Minibinder design against thiosulfate sulfurtransferase PspE

Target sequence: MINSLKKLFGFGPEVNYADLIQKGAIVVDVRSKDEYSNGHVNGSINIPVGSLSNNLAQLTDKSKTIITCCASGVRSASAKNILKSNGYTSVFNGGGWNSLNTKIKKQS

Starting binder sequence: DSYELYFNERPEKVLALFDLAYEETGSIKEAAKLVKEAGIITKKEAKEHYDDLRKHPEGMEIYIEAFRYLLELFNQ

Backbone model:
Amino acid sequence: MINSLKKLFGFGPEVNYADLIQKGAIVVDVRSKDEYSNGHVNGSINIPVGSLSNNLAQLTDKSKTIITCCASGVRSASAKNILKSNGYTSVFNGGGWNSLNTKIKKQS
Amino acid sequence: DSYELYFNERPEKVLALFDLAYEETGSIKEAAKLVKEAGIITKKEAKEHYDDLRKHPEGMEIYIEAFRYLLELFNQ
Repeated sequence: MINSLKKLFGFGPEVNYADLIQKGAIVVDVRSKDEYSNGHVNGSINIPVGSLSNNLAQLTDKSKTIITCCASGVRSASAKNILKSNGYTSVFNGGGWNSLNTKIKKQS
Repeated sequence: DSYELYFNERPEKVLALFDLAYEETGSIKEAAKLVKEAGIITKKEAKEHYDDLRKHPEGMEIYIEAFRYLLELFNQ
């Protein structure tokens, strides 16, 4: 059985996003500027997914952990692909920003 | 846990499978087929994601197309 399929059929351990952030992970919100201005994870930076590949100068250390988020998790999945294609080695899809916020609070 | 937390976990699993399938096959249509066959997303969920992405389409064309194929498969 392919190890990748086993990961997808079962949930692994829940990611401790609060711990990652405490250790220096950057939360990147890939929603539109207007969406971000109406509410976001405290401390996150905003790089809309449609222009992410052209705005990587803000993320100079490619070994640093990045947590992507958006409204529901789909744009942030695309952002993860873009970052991995550009050499970022530690990227997590954090899902919807409201859900991510809730997880961070529970884990703190 | 909240309904939003539960709902978000399902989309992350669906997207992880799609990303893997697309990396392996190079085909959006084949990746959508694999996601449908895995049985991890409902038609309702797929439509909700499709509708959200259409509101914010820039940079999302691959996923919009994937969810469109997925919805077509549900209609068959």

All structures and binding outcomes here are computed predictions, not measurements.

Step 1. Rank binder mutation D1Y against the running best, for now the starting design: which is predicted to bind more strongly? Prediction: The starting design. Asp1, at the binder's tip, has no steady target contact, so the contacts do not explain why the variant lacks a reliable pose.

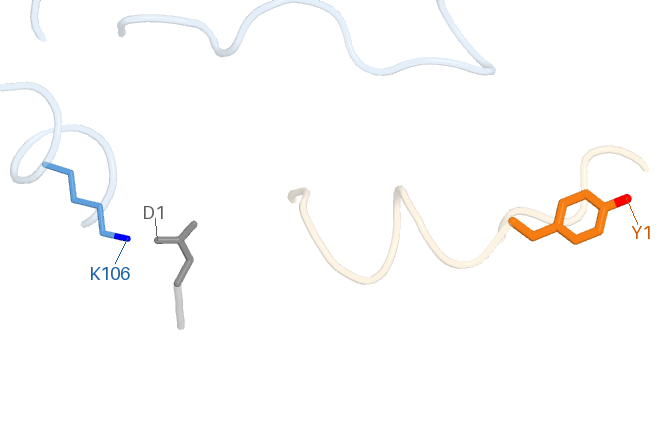
D1Y on the earlier pose near target Lys106, with the old side chain gray, the new one orange and the target residue blue. Here and below, any dashes link polar atoms that lie close in one sampled model; the text goes by what most predictions agree on, which may be fewer bonds.

Step 2. Is D52A better, worse or the same as the running best? Prediction: Worse. Asp52 in binder helix 3 grazes target Ser72 and Arg75, and the alanine variant cannot be placed confidently. A negative charge near that arginine may matter more than the light contact suggests.

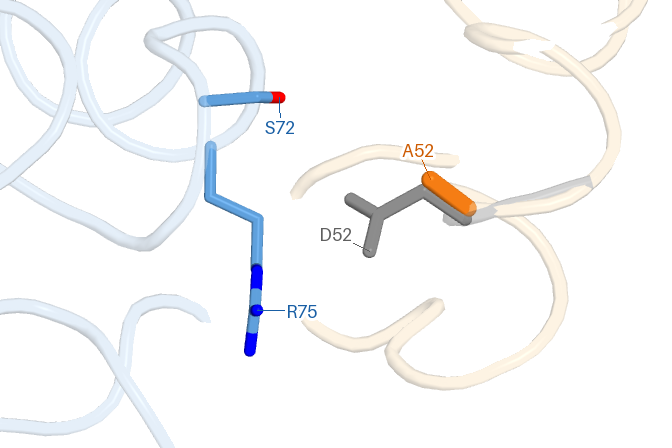
D52A on the earlier pose, with target Ser72 and Arg75.

Step 3. Which tag fits Y63D: better, worse or tie? Prediction: Worse. Tyr63 in binder helix 4 rests against target Ser78. With aspartate the docking becomes uncertain, perhaps because a short, charged side chain cannot cover the same surface.

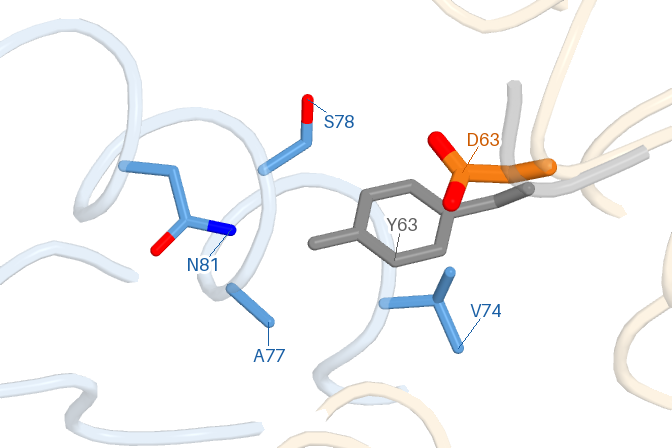
Y63D with target Val74, Ala77, Ser78 and Asn81.

Step 4. Which is predicted to bind more strongly, L17Y with L53Y or the running best? Prediction: The running best. Binder Leu17 (helix 1) meets target Leu8, and binder Leu53 (helix 3) meets target Val74. The variant has no dependable pose. Tyrosine may be too bulky or polar at either hydrophobic contact.

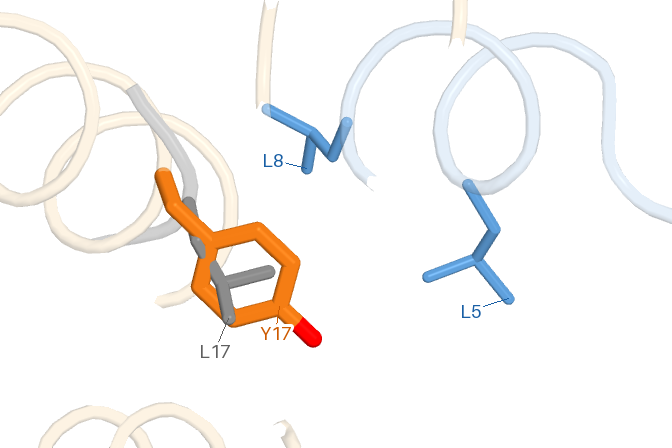
L17Y on the earlier pose, with target Leu5 and Leu8.

Step 5. Is K13V with L15M better, worse or the same? Prediction: About the same, so neither is kept. In binder helix 1, Lys13 hydrogen-bonds to the backbone of target Leu8 and Phe9 and lies against Phe9 and Phe11; valine retains only the Phe9 packing. Met15 keeps leucine's contacts with target Val74 and Ala77 and adds Ser78. The pose shifts, bringing binder Tyr3 onto target Gly12 and Pro13, and binder Glu4 near the like-charged target Glu14. Gains and losses may cancel.

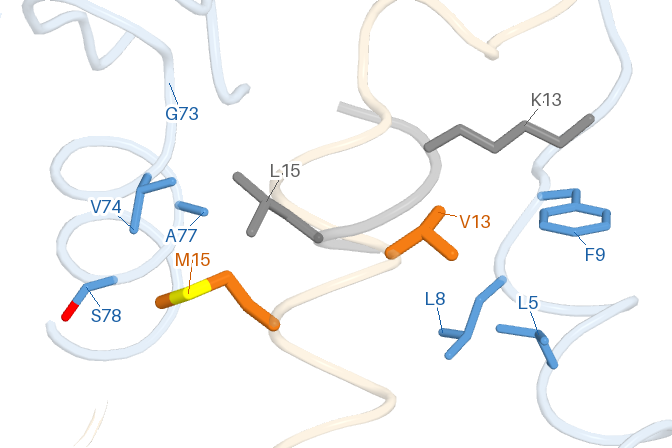
K13V and L15M with target Leu8, Phe9, Val74, Ala77 and Ser78.

Step 6. How would you tag K13R with H49Y: better, worse or tie? Prediction: Tie, and the starting design stays. Arg13 loses lysine's steady contacts. In binder helix 3, Tyr49 keeps histidine's contact with target Val74 but not Ser72, while binder Phe67 leaves Val74. The contacts do not explain why these losses cost so little.

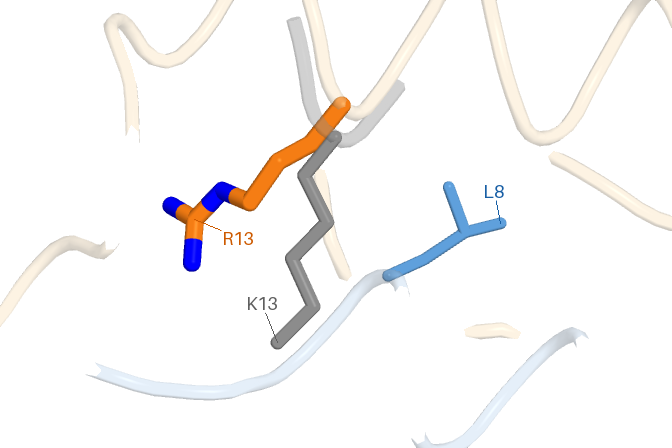
K13R near target Leu8, with the old binder laid onto the new pose.

Step 7. Rank the E12M, L15Y and E58V variant against the running best: which has stronger predicted binding? Prediction: The running best. Binder Glu12 (helix 1) only brushes target Asn93, as binder Glu58 (loop) does target Val49 and Gly50, whereas Leu15 sits on target Val74 and Ala77. No convincing complex emerges. Tyrosine may crowd that patch, but no mutation is isolated.

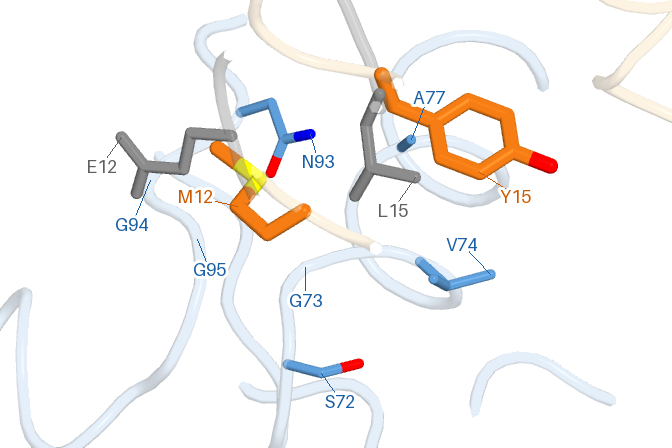
E12M and L15Y with target Val74, Ala77 and Asn93.

Step 8. Is G59L better, worse or the same? Prediction: Worse. Gly59, in a binder loop, just reaches target Gly50, and the variant's placement is uncertain. Leucine may lack room or disturb a turn that needs glycine's flexibility.

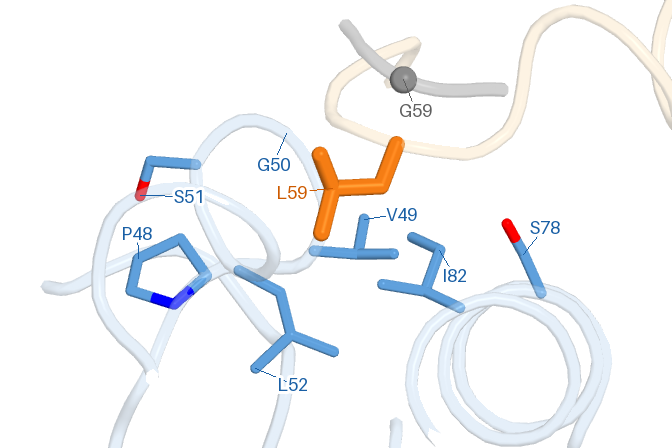
G59L on the earlier pose, with target Val49, Gly50 and Ser51.

Step 9. Better, worse or tie for H56A with Y63Q? Prediction: Worse. The binder's loop residue His56 lies against target Glu35 and Arg75, and its Tyr63 against target Ser78. Removing both rings leaves no reliable pose, and either loss could be responsible.

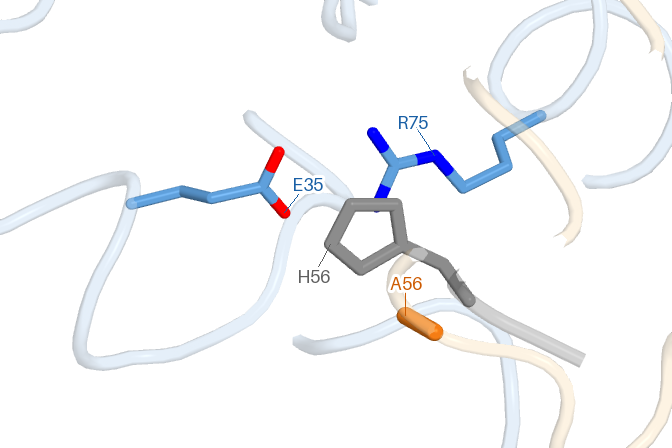
H56A with target Glu35 and Arg75.

Step 10. Which is expected to bind more strongly, Y63F or the running best? Prediction: The running best. Phenylalanine preserves the ring of the tyrosine that meets target Ser78, yet the docking is unresolved. Together with step 3, this suggests that both ring and hydroxyl matter, although no hydrogen bond is seen to explain it.

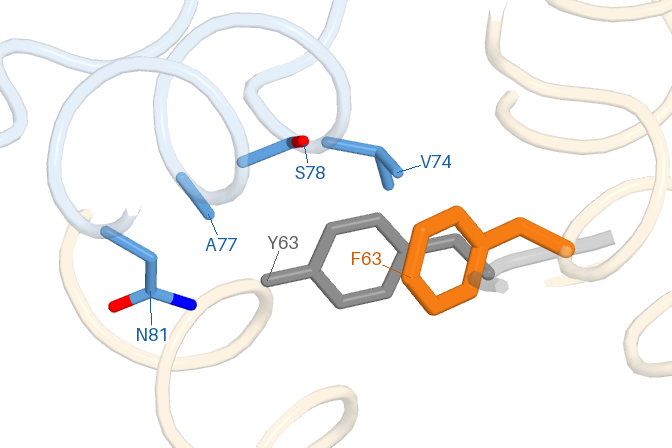
Y63F with target Val74, Ala77, Ser78 and Asn81.

Step 11. Is the P11Q, L20T and E58T variant better, worse or the same? Prediction: Worse. In binder helix 1, Pro11 skims target Ser72, and Leu20 rests on target Ser4 and Leu8; binder Glu58 makes only marginal contact. The variant cannot be placed reliably. Lost leucine packing is one possible cause.

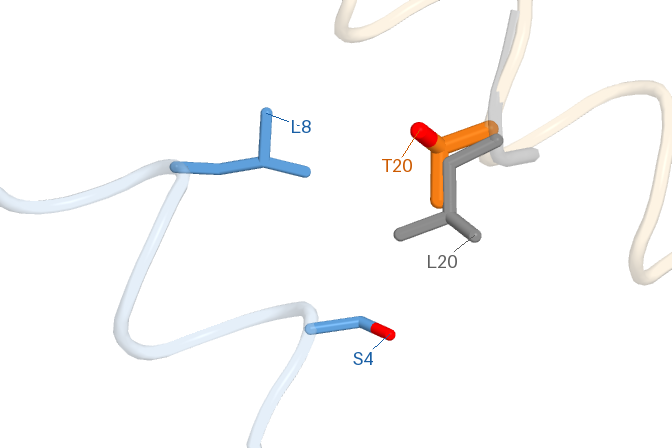
L20T on the earlier pose, with target Ser4 and Leu8.

Step 12. Which tag fits D52E: better, worse or tie? Prediction: Worse. Glutamate keeps the charge but adds a methylene, and no dependable pose results. Since alanine also fares worse, the site beside target Ser72 and Arg75 seems to need aspartate's length as well as its charge.

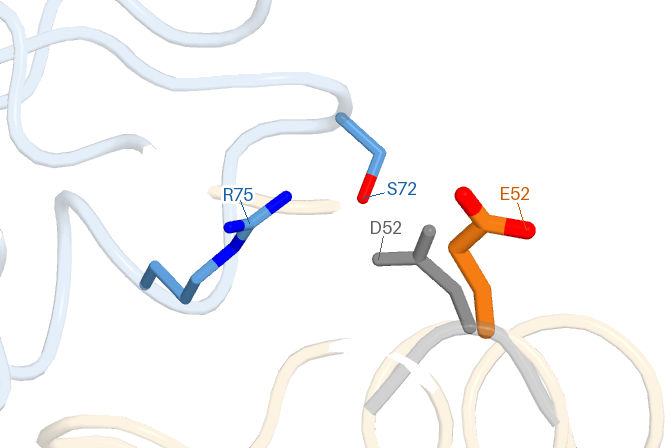
D52E on the earlier pose, with target Ser72 and Arg75.

Step 13. Rank P11A against the running best: which is predicted to bind more strongly? Prediction: The variant, which becomes the running best. Where proline only skims target Ser72, alanine settles against target Gly73. A small methyl group probably suits the exposed backbone of a glycine.

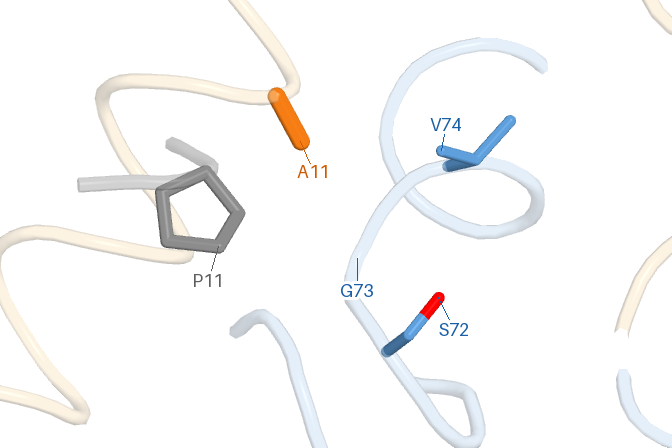
P11A with target Ser72, Gly73 and Val74.

Step 14. Is the F7N, N8Q and H56Q variant better, worse or the same? Prediction: Far worse. All three lie in binder loops. In the running best, Phe7 touches target Ser72, Asn8 meets target Gly95 and hydrogen-bonds to the Gly96 backbone, and His56 hydrogen-bonds to target Glu35 while resting on Arg75. The variant has no credible pose, possibly because several anchors change at once.

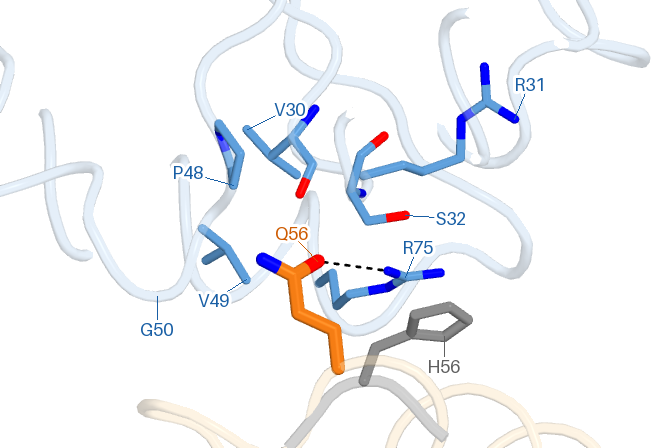
H56Q with target Ser32, Val49 and Arg75.

Step 15. Better, worse or tie for E9N, E12D and K13R together? Prediction: Far better, and all three carry forward. In the binder's first loop, Glu9 grazes target Phe11, whereas Asn9 lies against target Asn93. Asp12 keeps glutamate's salt bridge to target Lys80 and adds packing and a hydrogen bond with Asn93. Arg13 gives up lysine's hydrogen bond to the target Phe9 backbone and only brushes Phe9 and Phe11. Binder Leu15 gains target Ser78. Shorter polar side chains plausibly fit better around Asn93, though no single mutation can be credited.

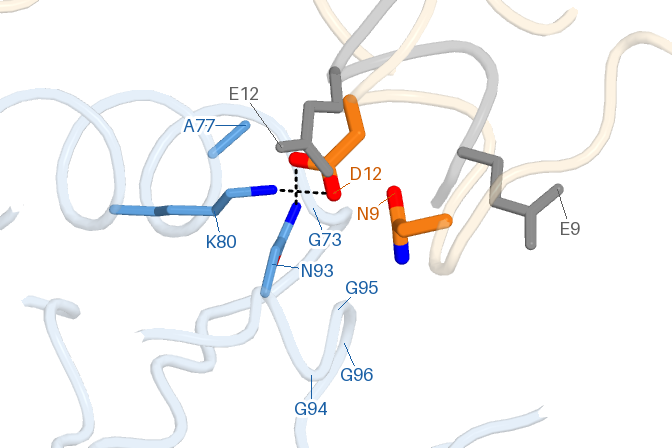
E9N and E12D with target Lys80 and Asn93.

Step 16. Which is predicted to bind more strongly, R13L with L15M or the running best? Prediction: Neither; they look equivalent, so the running best stays. Binder Leu13 meets target Phe11 more fully than arginine does, while Met15 keeps target Val74 and Ala77 but loses Ser78. Binder Asn8 gains contacts with target Lys80 and Asn93, binder Asn9 trades its Asn93 packing for a hydrogen bond to that residue's backbone, and binder Ala11 leaves target Val74. These exchanges appear to balance.

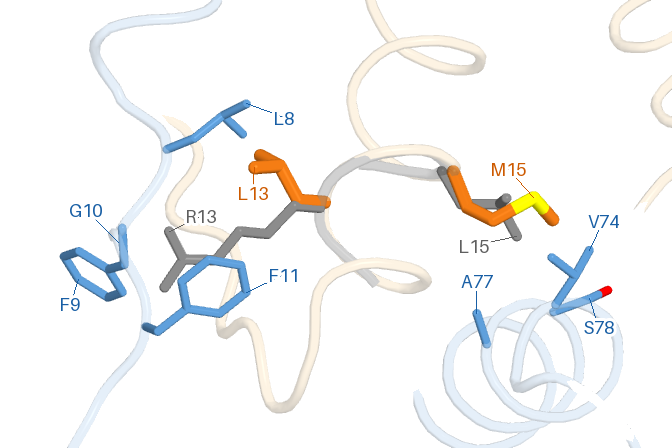
R13L and L15M with target Phe11, Val74, Ala77 and Ser78.

Step 17. Is the F7L, N9L and L17F variant better, worse or the same? Prediction: Far worse. In the running best, Phe7 lightly touches target Gly10 and Phe11, Asn9 meets target Asn93, and Leu17 meets target Leu5. The pose shifts, and none of the replacements holds a steady contact. Hydrophobicity alone seems insufficient here.

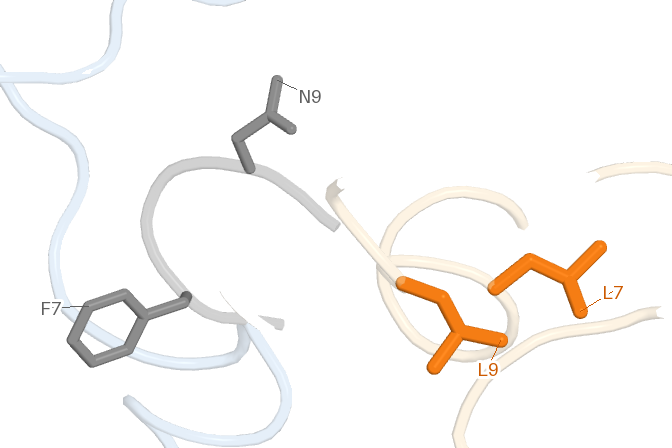
F7L and N9L, with the old binder laid onto the new pose.

Step 18. How would you tag E48Q with L70I: better, worse or tie? Prediction: Better, and both are kept. In binder helix 3, Glu48 has no steady contact, but Gln48 reaches target Ser72. Position 70 in binder helix 4 has no steady contact before or after, and binder Met60 loses target Ser78. A neutral amide may be easier to bury than a carboxylate, but an indirect effect of Ile70 remains possible.

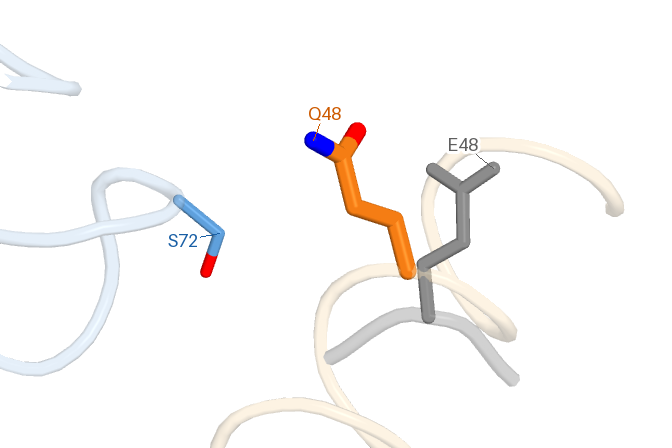
E48Q with target Ser72.

The overall best carries E9N, P11A, E12D, K13R, E48Q and L70I. It has a confidently modelled interface and is predicted to bind far better than the starting design.

Final binder sequence: DSYELYFNNRADRVLALFDLAYEETGSIKEAAKLVKEAGIITKKEAKQHYDDLRKHPEGMEIYIEAFRYILELFNQ

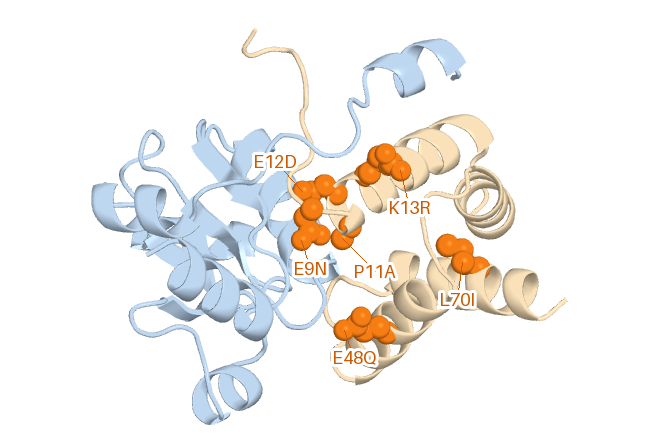
The final complex, with the target pale blue, the binder pale orange and the side chains that differ from the start as orange spheres.

What does PspE want from a binder? The predictions favor a largely hydrophobic cover over target Val74, supplied by binder Leu15, His49, Leu53 and Phe67, with a small Ala11 against target Gly73. Polar groups flank this patch. On one side, binder Asn8, Asn9 and Asp12 gather around target Asn93, and the aspartate pairs with target Lys80. On the other, binder Asp52 pairs with target Arg75, His56 hydrogen-bonds to target Glu35, and a neutral Gln48 meets target Ser72. Binder Phe7, Leu17 and Leu20 add nonpolar contacts along the target's N-terminal segment.

Within the combinations tried, binder position 13 appears tolerant, and position 15 accepts methionine. The predictions favor keeping Asp52 and Tyr63, where even conservative mutations fare worse, and avoiding leucine at 59 and tyrosine at 1. With less certainty, because the mutations come in groups, they also disfavor aromatic rings in place of the leucines at 15, 17 and 53, and the replacement of Phe7 or His56.